Side-chain replacements in a minibinder against a RES domain-containing protein

The site on this RES domain-containing protein, from a Verrucomicrobiota bacterium, posed a mixed chemical problem. Its strands and loops placed aromatic and aliphatic side chains next to aspartates and arginines, so a binder had to cover greasy surface while accommodating nearby charges. All structures and binding effects described here were inferred by computation, not measured.

Target sequence, possibly one domain of the protein: MPSSQHVYEVRPRRDHRGVDLISDALPFGSLWYTKPDDAIEYAKFRSRSCDAVIRVYDVAGNVIETRENAGDFKEW

Starting binder, 78 residues: SPGRLSEEEGMDLLLDIFAEFGLSVEAQLRAMRAILAKFGLDPDEAEKNSKLARRFIAEVLSEEENIEEVKRIVKANQ

This is the structural model for those sequences.
Amino acid sequence: MPSSQHVYEVRPRRDHRGVDLISDALPFGSLWYTKPDDAIEYAKFRSRSCDAVIRVYDVAGNVIETRENAGDFKEW
Amino acid sequence: SPGRLSEEEGMDLLLDIFAEFGLSVEAQLRAMRAILAKFGLDPDEAEKNSKLARRFIAEVLSEEENIEEVKRIVKANQ
């Protein structure tokens, strides 16, 4: 399926008040969520029918999870 | 003395402010539109163009007096 791939990043805030969801596919490019699962779930919803990658980061900046939808959507 | 914020620093500061006031996602969208309109960028255009939004926010937040106005707008949209 020819399409551009959307990249979502889920990055924790250093003050432990949630996470930022960052993507050029979001309104204005960034949103703050109190719960990491809510940010991830929204990114999964937006990518259910398109090519996307979701990267989840730890506080040190390491990727601790990567989810891809490379034109073949799969259930969780 | 004024330091110019990078796009990443500007957005990080804005999200710090959103988190400080505990804005719901809906309130963040309202506040963002109000901030953009106050400082002269069409919110409809910025909503579809994340690079434009990030660049503009960095310019706005590079001035200390603008930071205080942004906080006022955010508080009004809690």

The first mutant changed binder Val25 to Thr, in helix 2, and was predicted to outperform the starting design. Valine had rested against target Leu31 and Tyr33. Threonine, similar in shape, kept the Leu31 contact and hydrogen-bonded to Tyr33, which probably explained the gain. The replacement was carried into the parent sequence, meaning the best design so far, from which each new mutant was made.

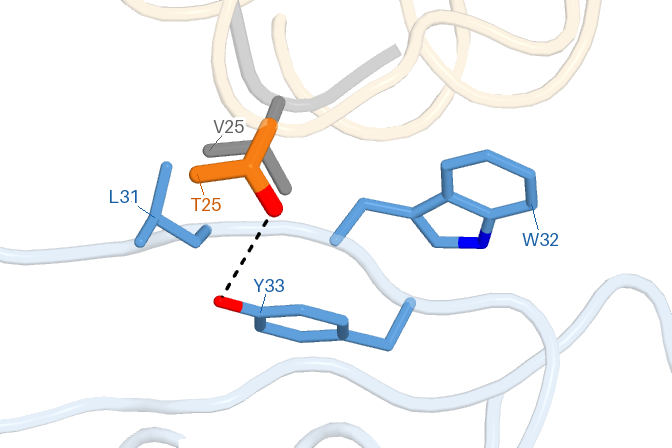
Val25 to Thr near target Leu31, Trp32 and Tyr33, with the old side chain gray, the new one orange and target residues blue. Here and below, any dashes link polar atoms that lie close in one sampled model; the text follows the consensus of the predictions, so the two can differ.

With Leu15 to Asn in helix 1, the complex was expected to be far less stable. Leucine had lain against target Asp20, Ser30 and Leu31. Asparagine hydrogen-bonded to the first two and touched target Trp32, but left Leu31. The new bonds apparently could not repay the loss of nonpolar packing.

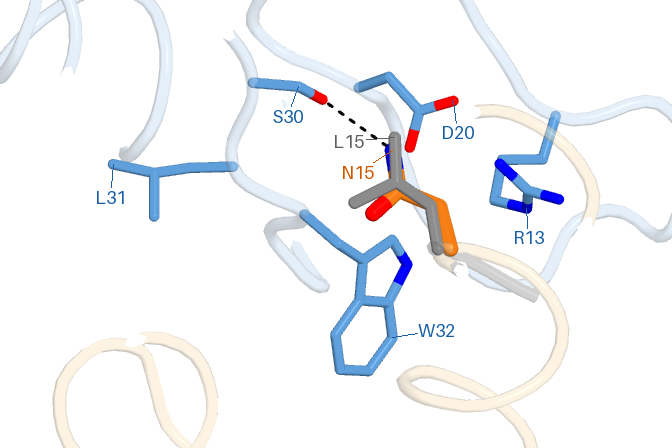
Leu15 to Asn among target Asp20, Ser30, Leu31 and Trp32.

For Leu23 to Phe, in a binder loop, the computed call was far worse. Both side chains only grazed target Trp32. However, binder Leu15 traded its contacts with target Asp20, Ser30 and Leu31 for one with Trp32, suggesting that the larger ring disturbed the seating of helix 1.

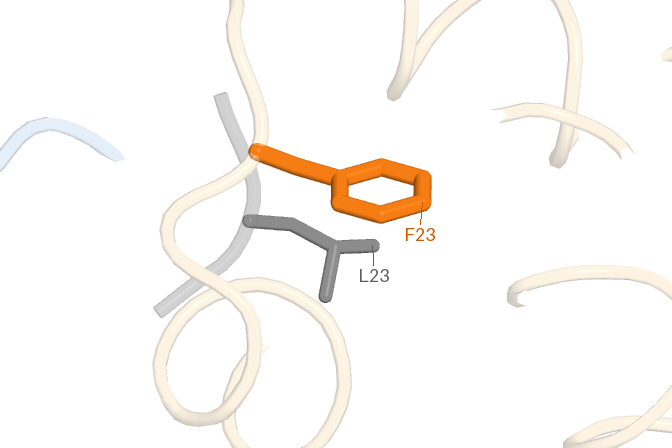
Leu23 to Phe, with no target residue close enough to draw.

Ser50 to Asp, in helix 4, was predicted to fall far short of the parent sequence. A hydrogen bond to target Asp24 gave way to two neighboring negative charges, and binder Arg54 lost its salt bridge to that same aspartate. Repulsion probably outweighed a new contact with target Phe28.

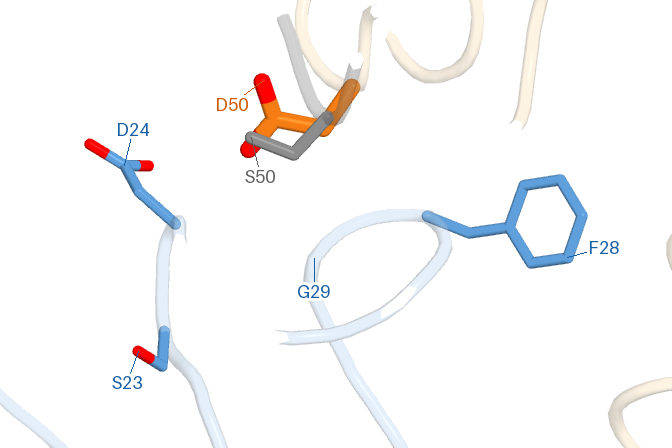
Ser50 to Asp beside target Asp24 and Phe28.

Changing Glu47 to Lys, in helix 3, gave a complex expected to be much less stable. Glutamate had packed against target Pro27 and Phe28, with a hydrogen bond between its backbone and that of Phe28. The mutant could not be placed reliably on the target, so its contacts offered no explanation.

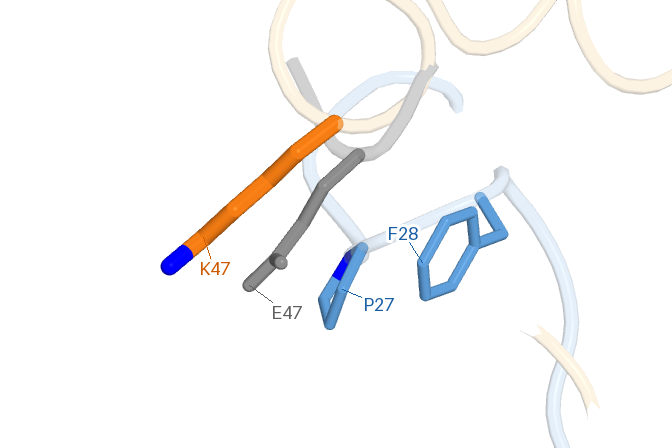
Glu47 to Lys, laid onto the earlier design's pose, beside target Pro27 and Phe28.

For Leu15 to Arg, the prediction was worse. Arginine formed a salt bridge with target Asp20 and a hydrogen bond to Ser30, but lost Leu31 and approached the target's positive Arg13. Pairing with one charge seemed to cost both nonpolar contact and repulsion from another.

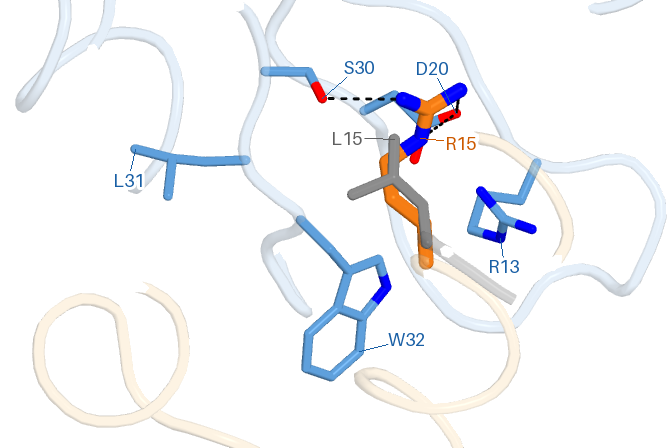
Leu15 to Arg among target Arg13, Asp20, Ser30 and Leu31.

Asp12 to Tyr, in helix 1, was predicted to outperform the parent sequence and was kept. Aspartate had made a salt bridge and a backbone hydrogen bond with target Arg13, but sat near the target's negative Asp20. Tyrosine instead lay against target Ile22. Binder Met11 also gained contacts with target Ile22 and Ser30, and binder Leu15 with target Trp32. Broader packing and relief of repulsion plausibly outweighed the lost bonds.

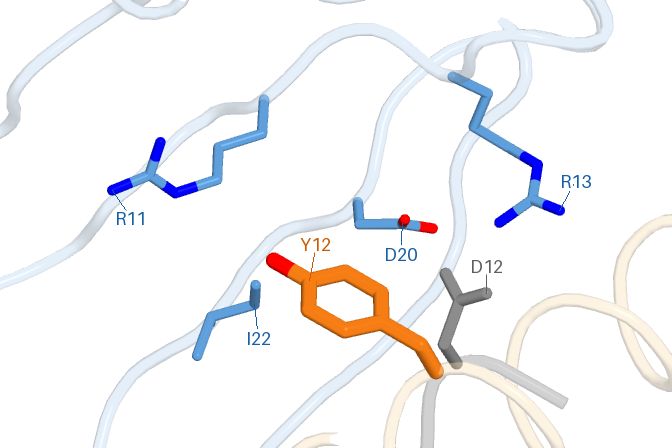
Asp12 to Tyr near target Arg13, Asp20 and Ile22.

When Leu15 to Asn was repeated with binder Tyr12 present, the modelled complex was again far less stable. Asparagine once more bonded to target Asp20 and Ser30 and gave up Leu31. Binder Met11 and Tyr12 also left target Ile22, suggesting that the leucine supported its neighbors' packing.

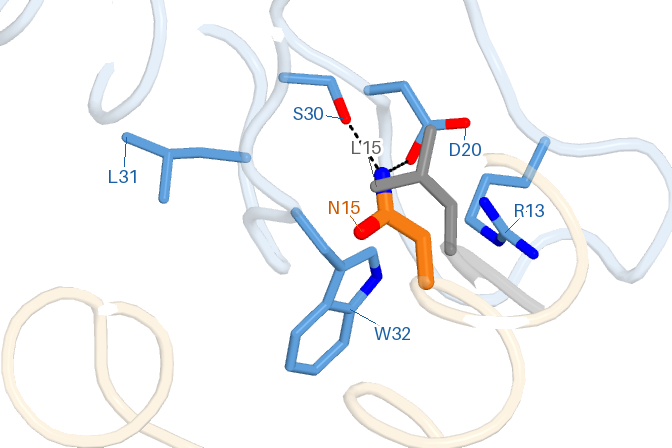
Leu15 to Asn near target Arg13, Asp20, Ser30, Leu31 and Trp32.

For Leu29 to Tyr, in helix 2, the computed verdict was far worse. Leucine had touched target Pro27, Phe28 and Leu31, whereas tyrosine kept only the first two. Its long, flat ring and hydroxyl probably fitted this nonpolar patch less well than a branched aliphatic chain.

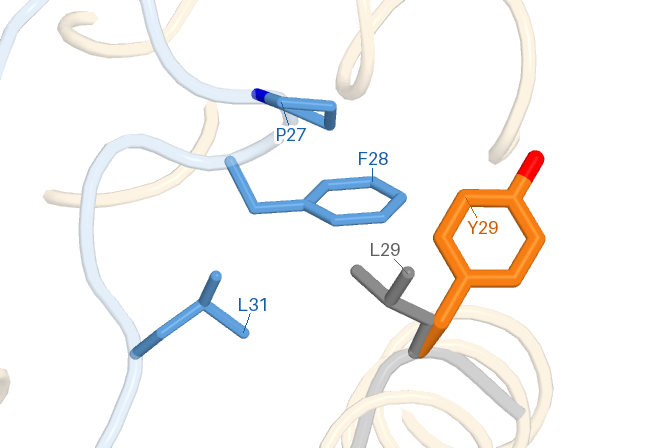
Leu29 to Tyr beside target Pro27, Phe28 and Leu31.

Met32 to Leu, also in helix 2, was predicted to underperform the parent sequence by a wide margin. Both residues contacted target Phe28, but binder Thr25 lost target Leu31, and binder Ser50 lost a hydrogen bond to target Asp24. A branched chain in place of flexible methionine may have shifted the wider interface.

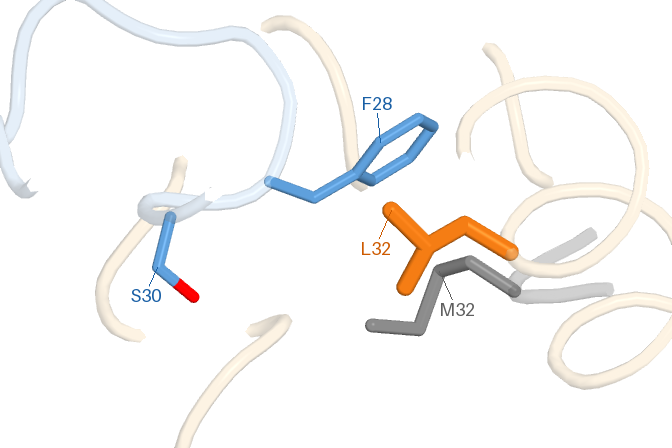
Met32 to Leu beside target Phe28 and Ser30.

With Ser50 to Arg, the complex was expected to be far less stable. Serine had nestled against target Asp24, hydrogen-bonding to its side chain and backbone. No dependable binding arrangement emerged for the mutant. Arginine may have been too large despite its complementary charge, though no contacts could confirm this.

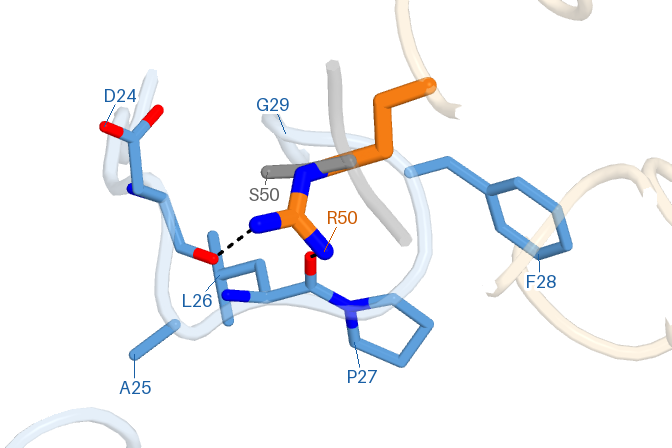
Ser50 to Arg by the target loop from Asp24 to Gly29.

For Leu29 to Lys, the predicted call was much worse. Lysine retained target Leu31 but lost Pro27 and Phe28, and binder Thr25 came away from target Leu31. Together with the tyrosine mutant, this suggested that the patch needed both leucine's shape and its nonpolar character.

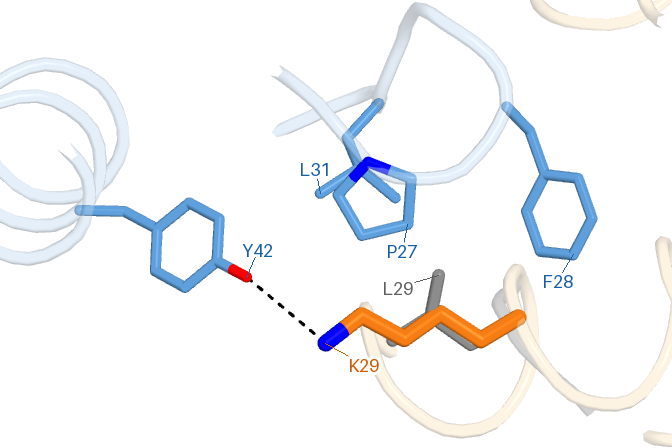
Leu29 to Lys near target Pro27, Phe28, Leu31 and Tyr42.

Tyr12 to Ser was predicted to underperform the parent sequence. Serine lost target Ile22 and only brushed Arg13, while binder Met11 left target Ile22 and binder Leu15 left target Trp32. Since serine is also uncharged, tyrosine's bulk appeared to contribute something beyond removing the original negative charge.

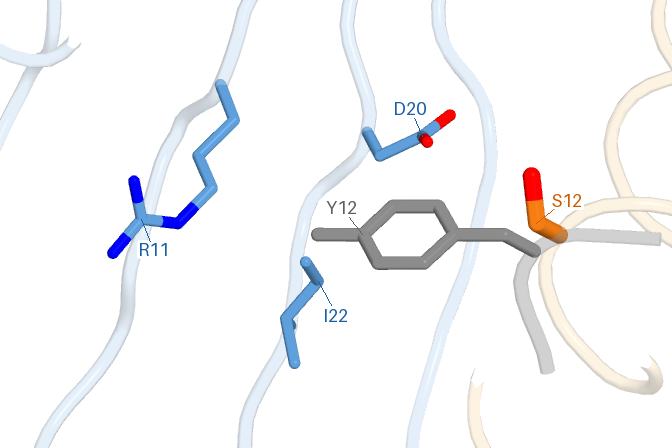
Tyr12 to Ser near target Arg11, Asp20 and Ile22.

Changing Ala19 to Asn, in helix 1, made the modelled complex much less stable. Alanine had fitted against target Arg13, Arg17 and Trp32. Asparagine kept Trp32 and hydrogen-bonded to the Arg17 backbone, but binder Met11 and Tyr12 lost target Ile22. The larger, polar side chain may have nudged the helix out of place.

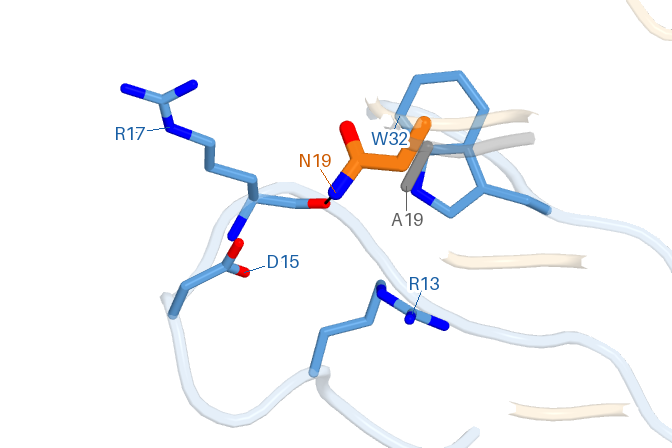
Ala19 to Asn among target Arg13, Asp15, Arg17 and Trp32.

For Phe18 to Tyr, in helix 1, the computed call was better, and the replacement was kept. Phenylalanine had scarcely reached target Trp32, whereas tyrosine packed against it, and binder Thr25 gained packing with target Tyr33. The added hydroxyl made no identified hydrogen bond to the target, so closer packing was the likelier cause.

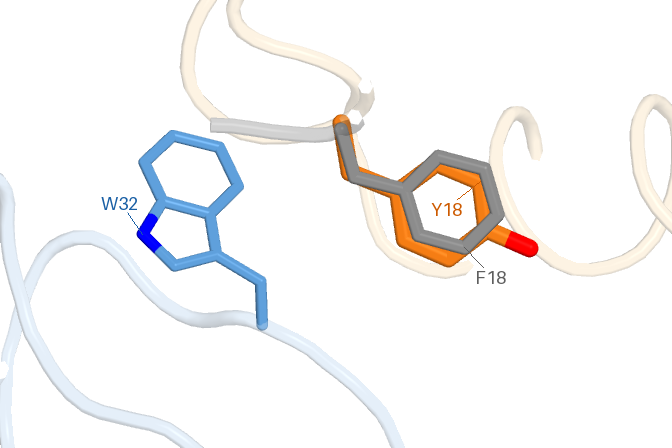
Phe18 to Tyr beside target Trp32.

Glu47 to Asp was predicted to perform about like the parent sequence and was not adopted. The shorter acid kept target Phe28 but lost Pro27, suggesting that the proline contact mattered little at this position.

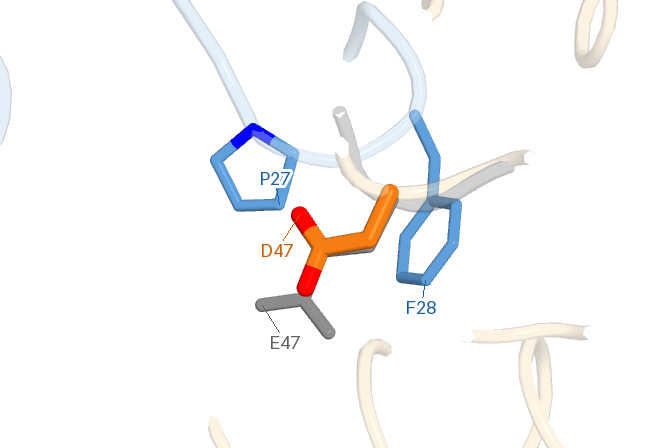
Glu47 to Asp beside target Pro27 and Phe28.

The best design combined Val25 to Thr, Asp12 to Tyr and Phe18 to Tyr. It was predicted to be far better than the start, and its interface was modelled with confidence.

Final sequence: SPGRLSEEEGMYLLLDIYAEFGLSTEAQLRAMRAILAKFGLDPDEAEKNSKLARRFIAEVLSEEENIEEVKRIVKANQ

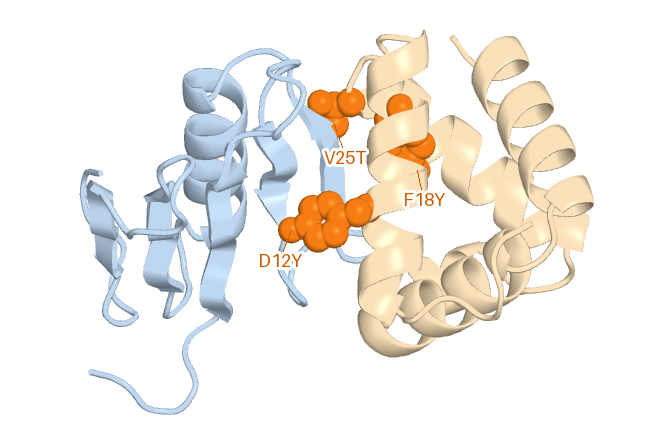
The whole final complex, with the target pale blue, the binder pale orange and side chains that differ from the start as orange spheres.

Overall, the predictions favored well-fitted nonpolar packing, with polar groups added where they preserved it. On binder helix 1, that meant leucine at 15 against target Leu31 and Trp32, a small alanine at 19, tyrosine at 18 against target Trp32, and tyrosine at 12 joining binder Met11 on target Ile22. On helix 2, they favored threonine at 25 bonding to target Tyr33, with leucine at 29 and methionine at 32 against target Phe28. Binder Arg33, Leu36, Ala46 and Ala53 also surrounded that ring but went untested, as did the salt-bridging binder residues Asp16 and Arg54. Binder position 47 accepted either acid, and position 50 did best with a small, neutral hydrogen-bond donor facing target Asp24.

The predictions disfavored asparagine or arginine at binder position 15, asparagine at 19, phenylalanine at 23, tyrosine or lysine at 29, leucine at 32, lysine at 47, aspartate or arginine at 50, and shrinking the tyrosine at 12. At positions 15 and 19 especially, new hydrogen bonds or salt bridges did not appear to make up for the packing they displaced.